# Mutations in a minibinder against a Propionibacteriaceae GNAT family acetyltransferase

Target sequence, possibly one domain of the protein: MAPPRYRSARRDESLLVAALTMQAARAEGRTIPEKFMDRFAETWLALDGQHPVWICEFDGEHVGFLQAARIRPLPWPGVSGGGELREERLFVRAEHAAQGFDVGLRAAAAAWSASRGVRWVPADG

Starting binder, 66 residues: SDEDFTEEEKAEIEALSGAILDLLSELEQIAPEDKSIEKLRKIAKQTKNFGILKKAIAFVRKKLGQ

Predicted complex (target, then binder):
Amino acid sequence: MAPPRYRSARRDESLLVAALTMQAARAEGRTIPEKFMDRFAETWLALDGQHPVWICEFDGEHVGFLQAARIRPLPWPGVSGGGELREERLFVRAEHAAQGFDVGLRAAAAAWSASRGVRWVPADG
Amino acid sequence: SDEDFTEEEKAEIEALSGAILDLLSELEQIAPEDKSIEKLRKIAKQTKNFGILKKAIAFVRKKLGQ
């Protein structure tokens, strides 16, 4: 059995991210409106890079994701900070909830942030 | 075989297959009795044909009202 893998979603994965978003929304008891996937995909492309997503892959499936917001400062002389990456949504499929995939997703976002000098801001923290 | 695909085409096929599988997971949660789920899951995992995958995703999206 292969370990879980964590990766960032690509720009061309709008429908995949939309599908995972629908799973998270339904888990919260939300009704999915008509044309949600099209609106999501259009917005994902328009906002390119402003809401990075990490996906947890396990046993050939996408079992969870973390959505974040990237807050980038305008440049200022003598300041080299890359801004913040703030957690917006974390979802793990219920059948996998006790397997540490939430920790792994947050670790992936944190590692990405650290490599770029971006401050990682998890939810409830 | 897949040696005739560009890297961009390979990525598109992989993204489409992944989206189909994720949509099927959603469909299984709301309509677990749907007999097409397992057939479509097999198609998504085994098929490298862009046209077949495009038809499959359109079919699953229709079942989800999307």

The site centres on the target's helical residues from Leu15 to Arg26, together with Arg10, Glu13, His62, Arg93 and the stretch from Ile32 to Asp38. The binder lays its first helix along this surface, while its third helix and tail reach toward target Met37. All structures and outcomes here are computed, so they are plausible predictions that no measurement has verified.

## Isoleucine in place of Glu26

Binder Glu26, in the first helix, rests against target Gln23 and forms a salt bridge with Arg26. The mutant is predicted to bind far more strongly than the start and becomes the best design so far. Isoleucine packs against target Met22, Gln23 and Arg26, suggesting that covering their nonpolar portions is worth more than the charge pair.

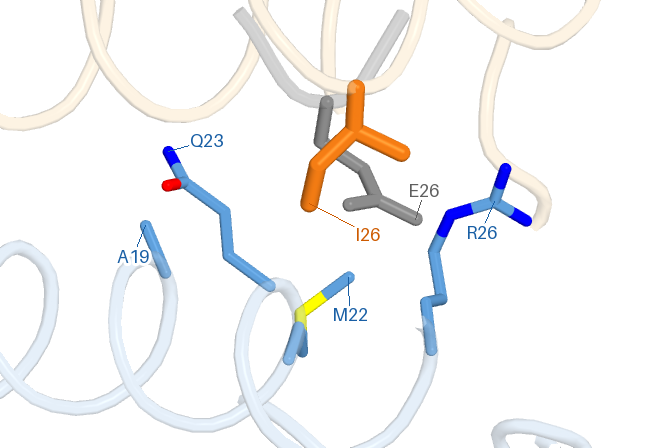
Isoleucine (orange) in place of Glu26 (gray), with target Ala19, Met22, Gln23 and Arg26 (blue). These views use one predicted model apiece and draw its polar contacts as dashes; the text follows the consensus of the predictions, so the two can differ.

## Glutamate in place of Ala19 and Asp22, proline in place of Ile30

Binder Ala19 touches target Leu15 and Leu16, binder Asp22 engages target Leu20, Gln23, His62 and Arg93, and binder Ile30 meets target Arg26. The predicted outcome against the best design so far is a large loss. No reliable bound arrangement emerges. A charge beside leucines and a proline within a helix are both plausible causes.

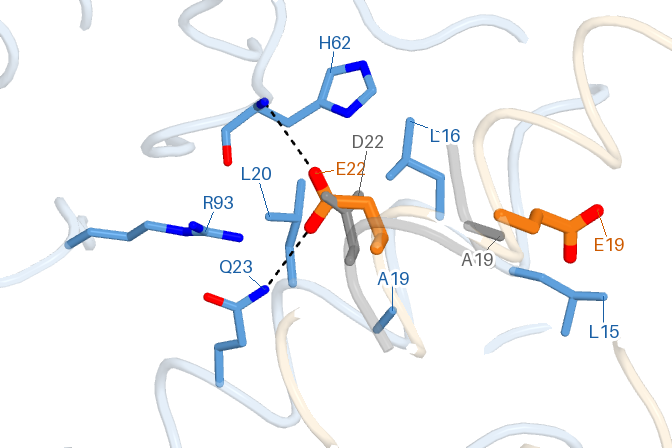
Glutamate in place of Ala19 and Asp22, with target Leu15, Leu16, Gln23 and His62.

## Valine in place of Ser25

Binder Ser25, in the first helix, only grazes target Gln23 and Arg93. For modelled binding, valine is beneficial, and it is carried forward. It settles against both residues, and this added packing apparently outweighs the loss of a salt bridge between binder Asp22 and target Arg93.

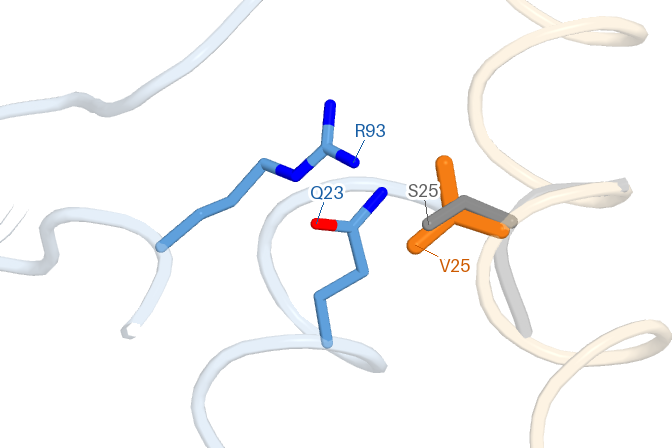
Valine in place of Ser25, with target Gln23 and Arg93.

## Tyrosine in place of Ile26

Binder Ile26 lies against target Met22, Gln23 and Arg26. Carrying tyrosine, the binder is expected to interact more weakly than the best design so far. The ring also reaches target Ile32, but binder Gln66 leaves target Met22 and binder Gln29 rearranges on target Arg26. The bulk probably disturbs its neighbours.

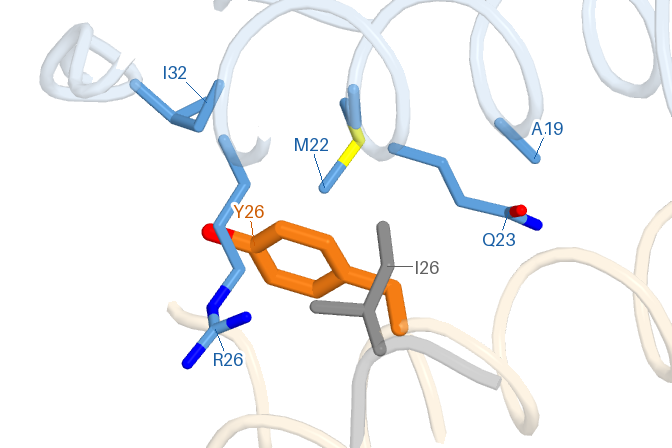
Tyrosine in place of Ile26, with target Met22, Gln23, Arg26 and Ile32.

## Tryptophan in place of Ile26

This mutation replaces the same isoleucine over target Met22, Gln23 and Arg26. When it is applied, modelled binding weakens greatly. Tryptophan trades target Gln23 for Ile32, while binder Leu23 loses target Met22 and binder Ile57 loses target Leu15. The space seems too small for a large ring.

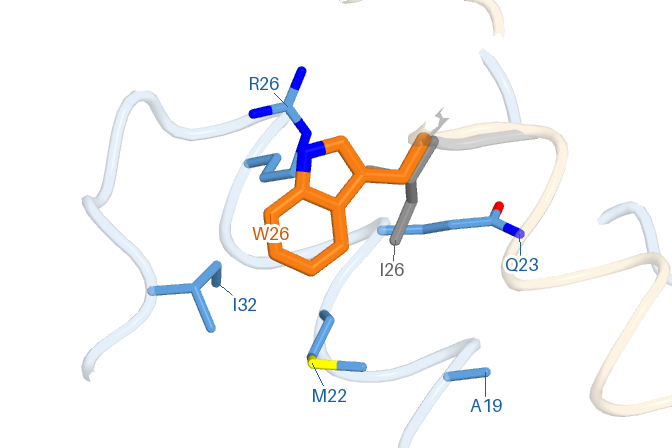
Tryptophan in place of Ile26, with target Met22, Gln23, Arg26 and Ile32.

## Tyrosine in place of Ala11, threonine in place of Asp22, valine in place of Ile57

Binder Ala11 makes a backbone hydrogen bond with target Arg10, binder Asp22 contacts target Leu20, Gln23 and His62, and the third helix's Ile57 touches target Leu15. Against the best design so far, this mutant likely loses on predicted binding. Tyrosine adds packing on Arg10, but threonine loses the hydrogen bond to His62 and valine scarcely reaches Leu15. Their effects cannot be separated.

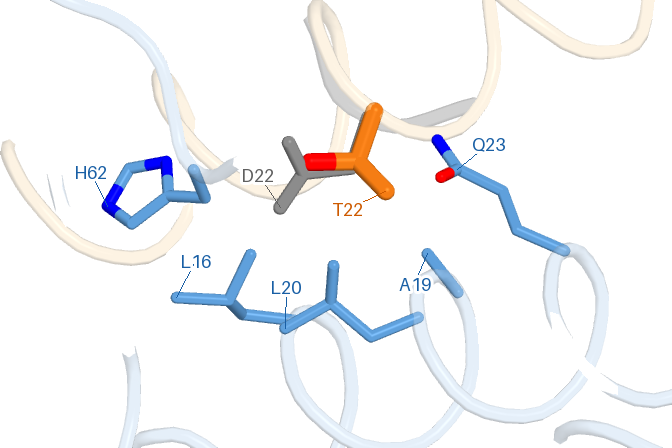
Threonine in place of Asp22, with target Ala19, Leu20, Gln23 and His62.

## Valine in place of Gly18, isoleucine in place of Ala19, aspartate in place of Ile26

Binder Gly18 skims target Leu16 and His62, binder Ala19 faces target Leu15 and Leu16, and binder Ile26 covers target Met22, Gln23 and Arg26. The mutant is computed to bind far less strongly than the best design so far. Its placement is uncertain. The branched residues may crowd the leucines, and aspartate may give up useful nonpolar packing.

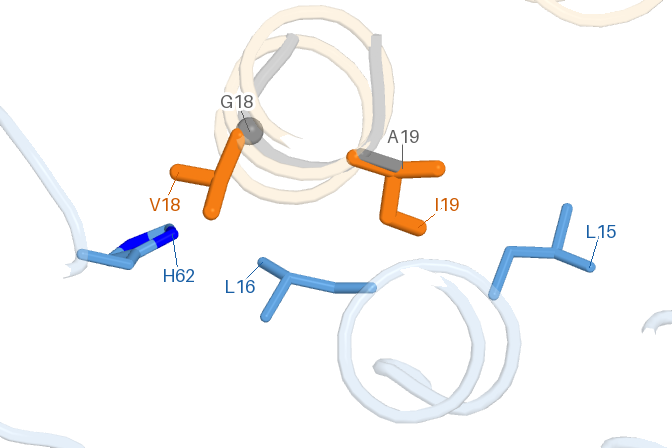
Valine in place of Gly18 and isoleucine in place of Ala19, laid onto the earlier design's pose, with target Leu15, Leu16 and His62.

## Asparagine in place of Ile26, arginine in place of Gln29 and Ile57

Binder Ile26 sits on target Met22, Gln23 and Arg26, binder Gln29 hydrogen-bonds to that arginine, and binder Ile57 meets target Leu15. Compared with the best design so far, the prediction is a large loss. Asparagine makes new hydrogen bonds, but neither new arginine holds a contact, and binder Ala19 and Leu23 lose target Leu15 and Met22, respectively. Polar bonds seem a poor exchange for nonpolar packing here.

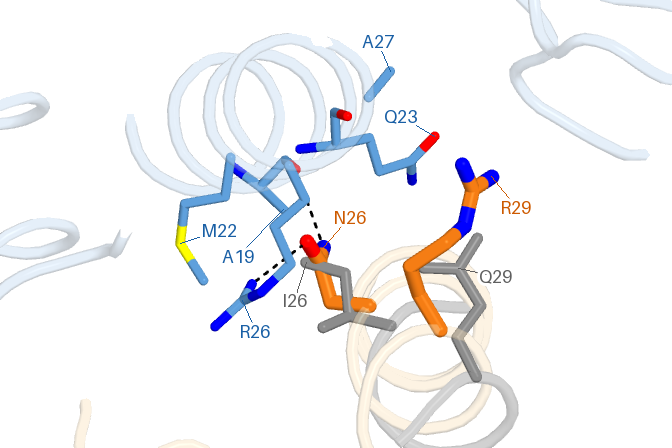
Asparagine in place of Ile26 and arginine in place of Gln29, with target Ala19, Met22, Gln23 and Arg26.

## Asparagine in place of Ala11, serine in place of Glu14, isoleucine in place of Phe50

Binder Ala11 has its backbone hydrogen bond with target Arg10, while binder Glu14 and the third helix's Phe50 have no lasting target contact. For predicted binding, the combination is beneficial, and all three mutations are kept. Asparagine adds packing on Arg10, serine brushes target Arg10 and Leu16, and isoleucine stays off the interface. These small changes do not clearly explain the gain.

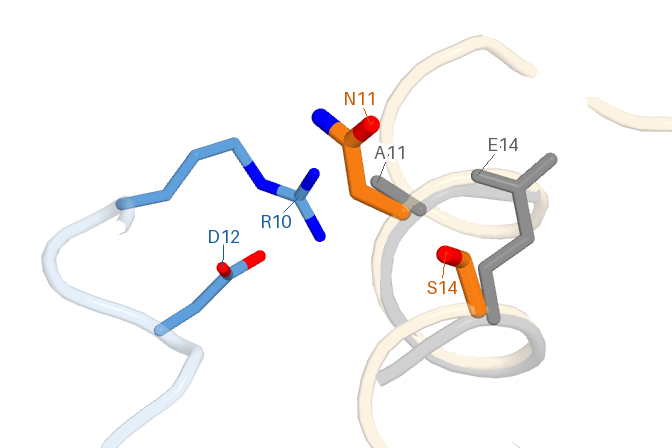
Asparagine in place of Ala11 and serine in place of Glu14, with target Arg10 and Asp12.

## Aspartate in place of Glu12, leucine in place of Ala19 and Gln66

Binder Glu12 has no stable contact, and binder Ala19 touches target Leu15 and Leu16. The binder's terminal Gln66 packs against target Met22, Phe36 and Met37 and hydrogen-bonds to the backbone of Pro33, Phe36 and Met37. This mutant's modelled interaction is far weaker than that of the best design so far. Those hydrogen bonds vanish and binder Leu19 touches only target Leu15, so either leucine could contribute.

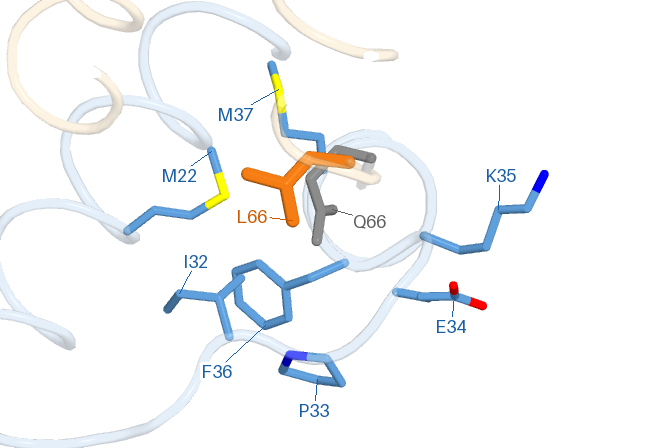
Leucine in place of Gln66, with target Met22 and Ile32 through Met37.

## Tyrosine in place of Asn11 and Gln29, isoleucine in place of Ala15

Along the first helix, Asn11, Ala15 and Gln29 contact target Arg10, Glu13 and Arg26, respectively. With these mutations, binding is expected to weaken sharply. Binder Tyr11 hydrogen-bonds to Arg10 and Glu13, and isoleucine still touches Glu13, but binder Tyr29 finds no partner. Binder Ala19 and Leu23 lose target Leu16 and Met22, respectively, perhaps because added bulk shifts the helix.

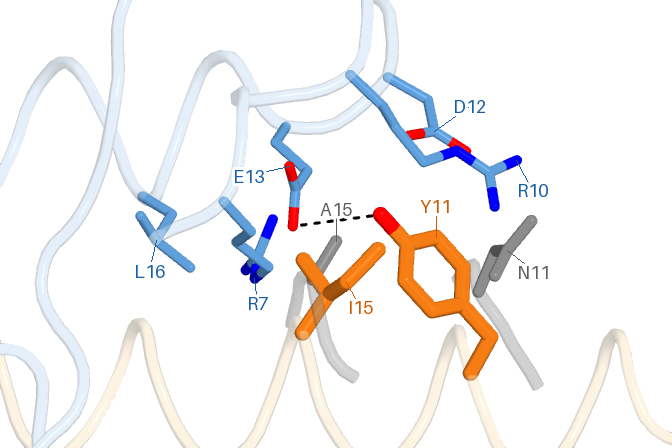
Tyrosine in place of Asn11 and isoleucine in place of Ala15, with target Arg10, Glu13 and Leu16.

## Tryptophan in place of Ile57

Binder Ile57 leans on target Leu15 from the third helix. Against the best design so far, tryptophan is predicted to lose by a wide margin. It touches target Leu15 and Met37, but binder Ala19 parts from Leu15, suggesting that the ring props the first helix away.

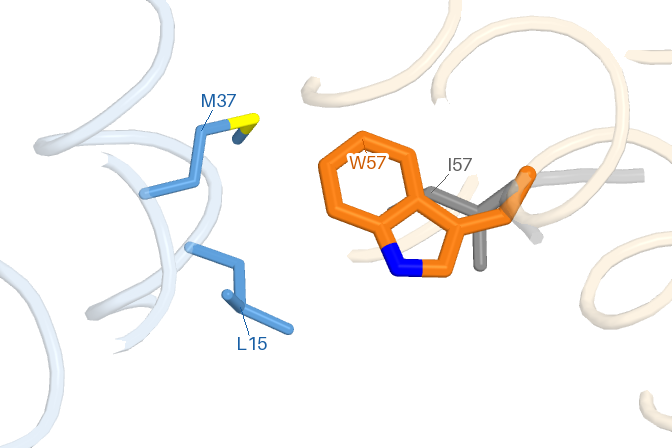
Tryptophan in place of Ile57, with target Leu15 and Met37.

## Leucine in place of Gln66

Binder Gln66, which hydrogen-bonds to the target backbone at Pro33, Phe36 and Met37, now changes alone. For computed binding, the mutation is detrimental. Leucine lies against target Met22 and Ile32, and binder Leu23 loses Met22. The likely cost is the missing amide, whose hydrogen bonds a hydrocarbon cannot replace.

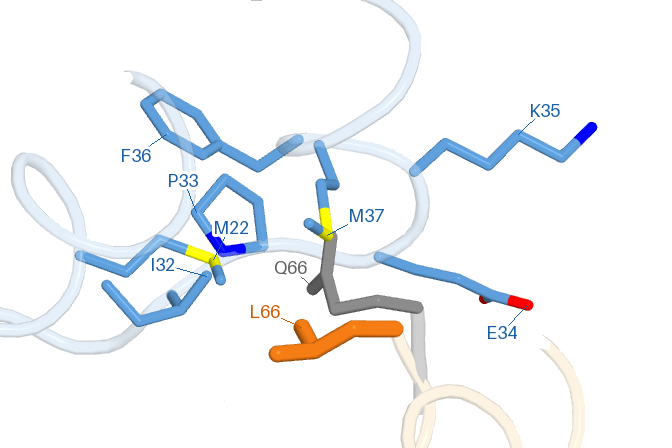
Leucine in place of Gln66, with target Met22, Ile32, Pro33, Phe36 and Met37.

## Glutamate in place of Ser14 and Ile26, alanine in place of Asp22

Binder Ser14 grazes target Arg10 and Leu16, binder Asp22 contacts target Leu20, Gln23 and His62, and binder Ile26 covers target Met22, Gln23 and Arg26. The mutant's predicted interaction is weaker than that of the best design so far. Binder Glu14 and Glu26 form salt bridges with target Arg10 and Arg26, respectively, while alanine loses Leu20 and His62. Binder Glu14 also lies near target Glu57, so repulsion or partial burial of charge may offset the bridges.

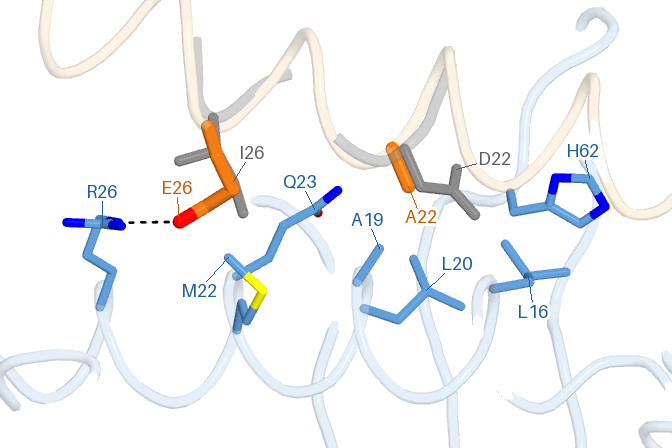
Alanine in place of Asp22 and glutamate in place of Ile26, with target Met22, Gln23, Arg26 and His62.

## Leucine in place of Ala15, glycine in place of Asp22, tryptophan in place of Ile30

Binder Ala15 touches target Glu13, binder Asp22 meets target Leu20, Gln23 and His62, and binder Ile30 hardly reaches target Arg26. With these mutations, modelled binding falls steeply. Leucine reaches target Leu16 as binder Ala19 loses it, glycine keeps only the backbone bond to Gln23, and tryptophan stays peripheral. Crowding by leucine or a helix loosened by glycine could be responsible.

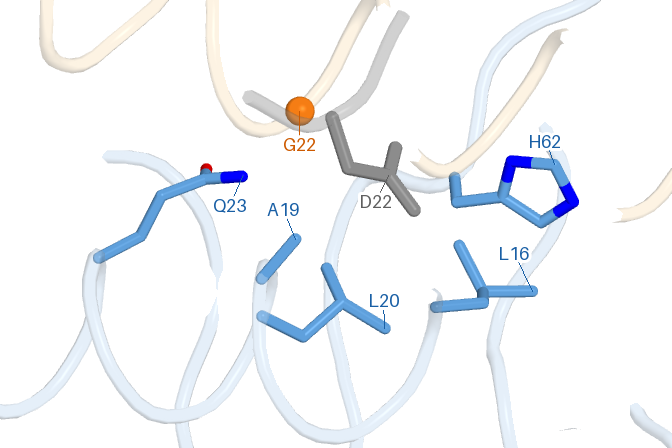
Glycine in place of Asp22, with target Leu20, Gln23 and His62.

## Valine in place of Ile30, serine in place of Gly65, asparagine in place of Gln66

Binder Ile30 skims target Arg26, binder Gly65 brushes target Glu34 and Lys35, and binder Gln66 bonds to the adjoining target backbone. Against the best design so far, this mutant is expected to lose on binding. Valine still only skims Arg26, and neither tail residue holds a contact. Asparagine may be too short, or serine may restrict a bend that glycine allows.

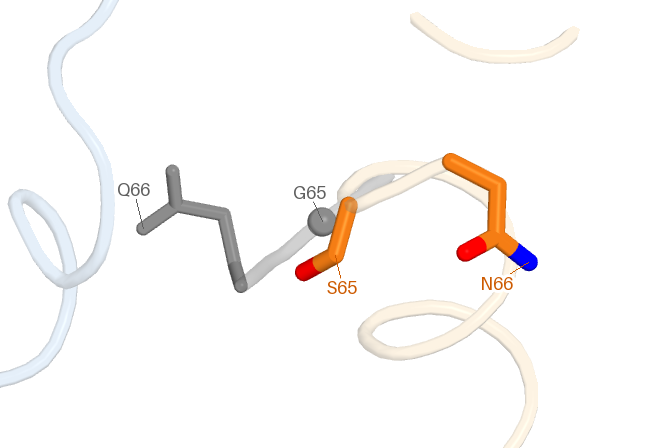
Serine in place of Gly65 and asparagine in place of Gln66, with the old binder laid onto the new pose.

## Alanine in place of Asp22

Binder Asp22 packs against target Leu20 and His62, hydrogen-bonds to His62 and has a backbone bond with Gln23. The mutant is predicted to bind about as strongly as the best design so far, and aspartate stays. Alanine keeps the backbone bond and touches target Ala19, so the bond to His62 appears dispensable.

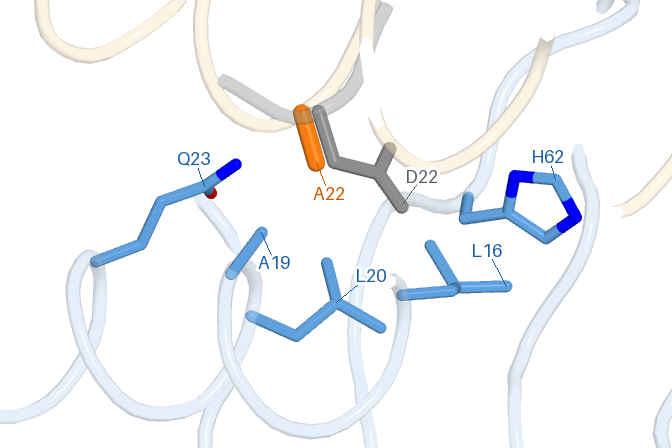
Alanine in place of Asp22, with target Ala19, Leu20, Gln23 and His62.

## Alanine in place of Asn11

Binder Asn11 rests on target Arg10 and makes a backbone hydrogen bond with it. Relative to the best design so far, the computed outcome is a wash, and asparagine stays. Alanine keeps only the backbone bond. The earlier three-mutation gain therefore probably owes more to binder Ser14, Ile50 or both.

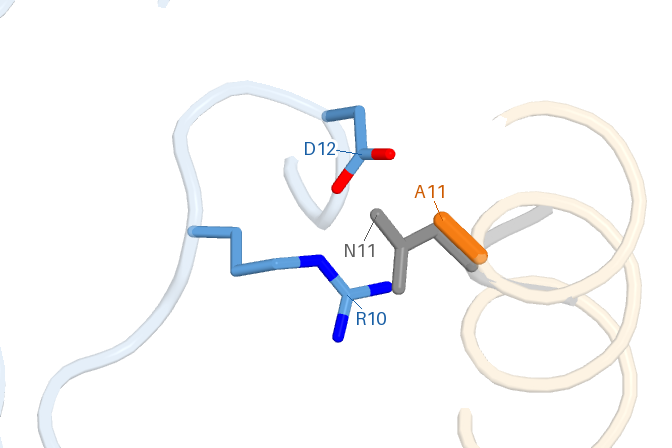
Alanine in place of Asn11, with target Arg10 and Asp12.

## The overall best design and what the target favors

Overall best sequence: SDEDFTEEEKNEISALSGAILDLLVILEQIAPEDKSIEKLRKIAKQTKNIGILKKAIAFVRKKLGQ

This binder differs from the start at Asn11, Ser14, Val25, Ile26 and Ile50, and is predicted to bind far more strongly.

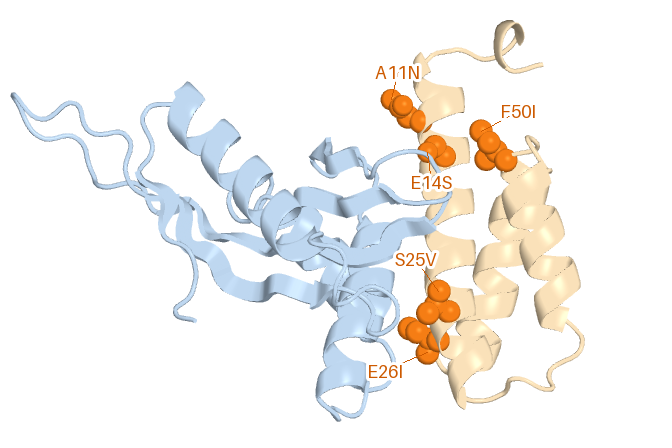
The final complex, with the target pale blue, the binder pale orange and side chains that differ from the start as orange spheres.

The predictions favor compact nonpolar side chains on the first helix: isoleucine at binder position 26 over target Met22, Gln23 and Arg26, and valine at 25 against target Gln23 and Arg93. Binder Leu23 is never varied, but its contact with target Met22 disappears in several poorer mutants. On the third helix, isoleucine at 57 suits target Leu15 far better than tryptophan, and the unvaried Arg61 pairs with target Asp38. At the tail, the predictions favor glutamine at 66 for its hydrogen bonds to the target backbone.

Small residues look safest at binder positions 15, 18 and 19, although that evidence comes only from combined mutations. Positions 11 and 22 tolerate alanine. The predictions argue against aromatic or acidic residues at 26, a bulky ring at 57 and leucine at 66. On this target, an added contact seems to help little when it unseats the nonpolar packing around it.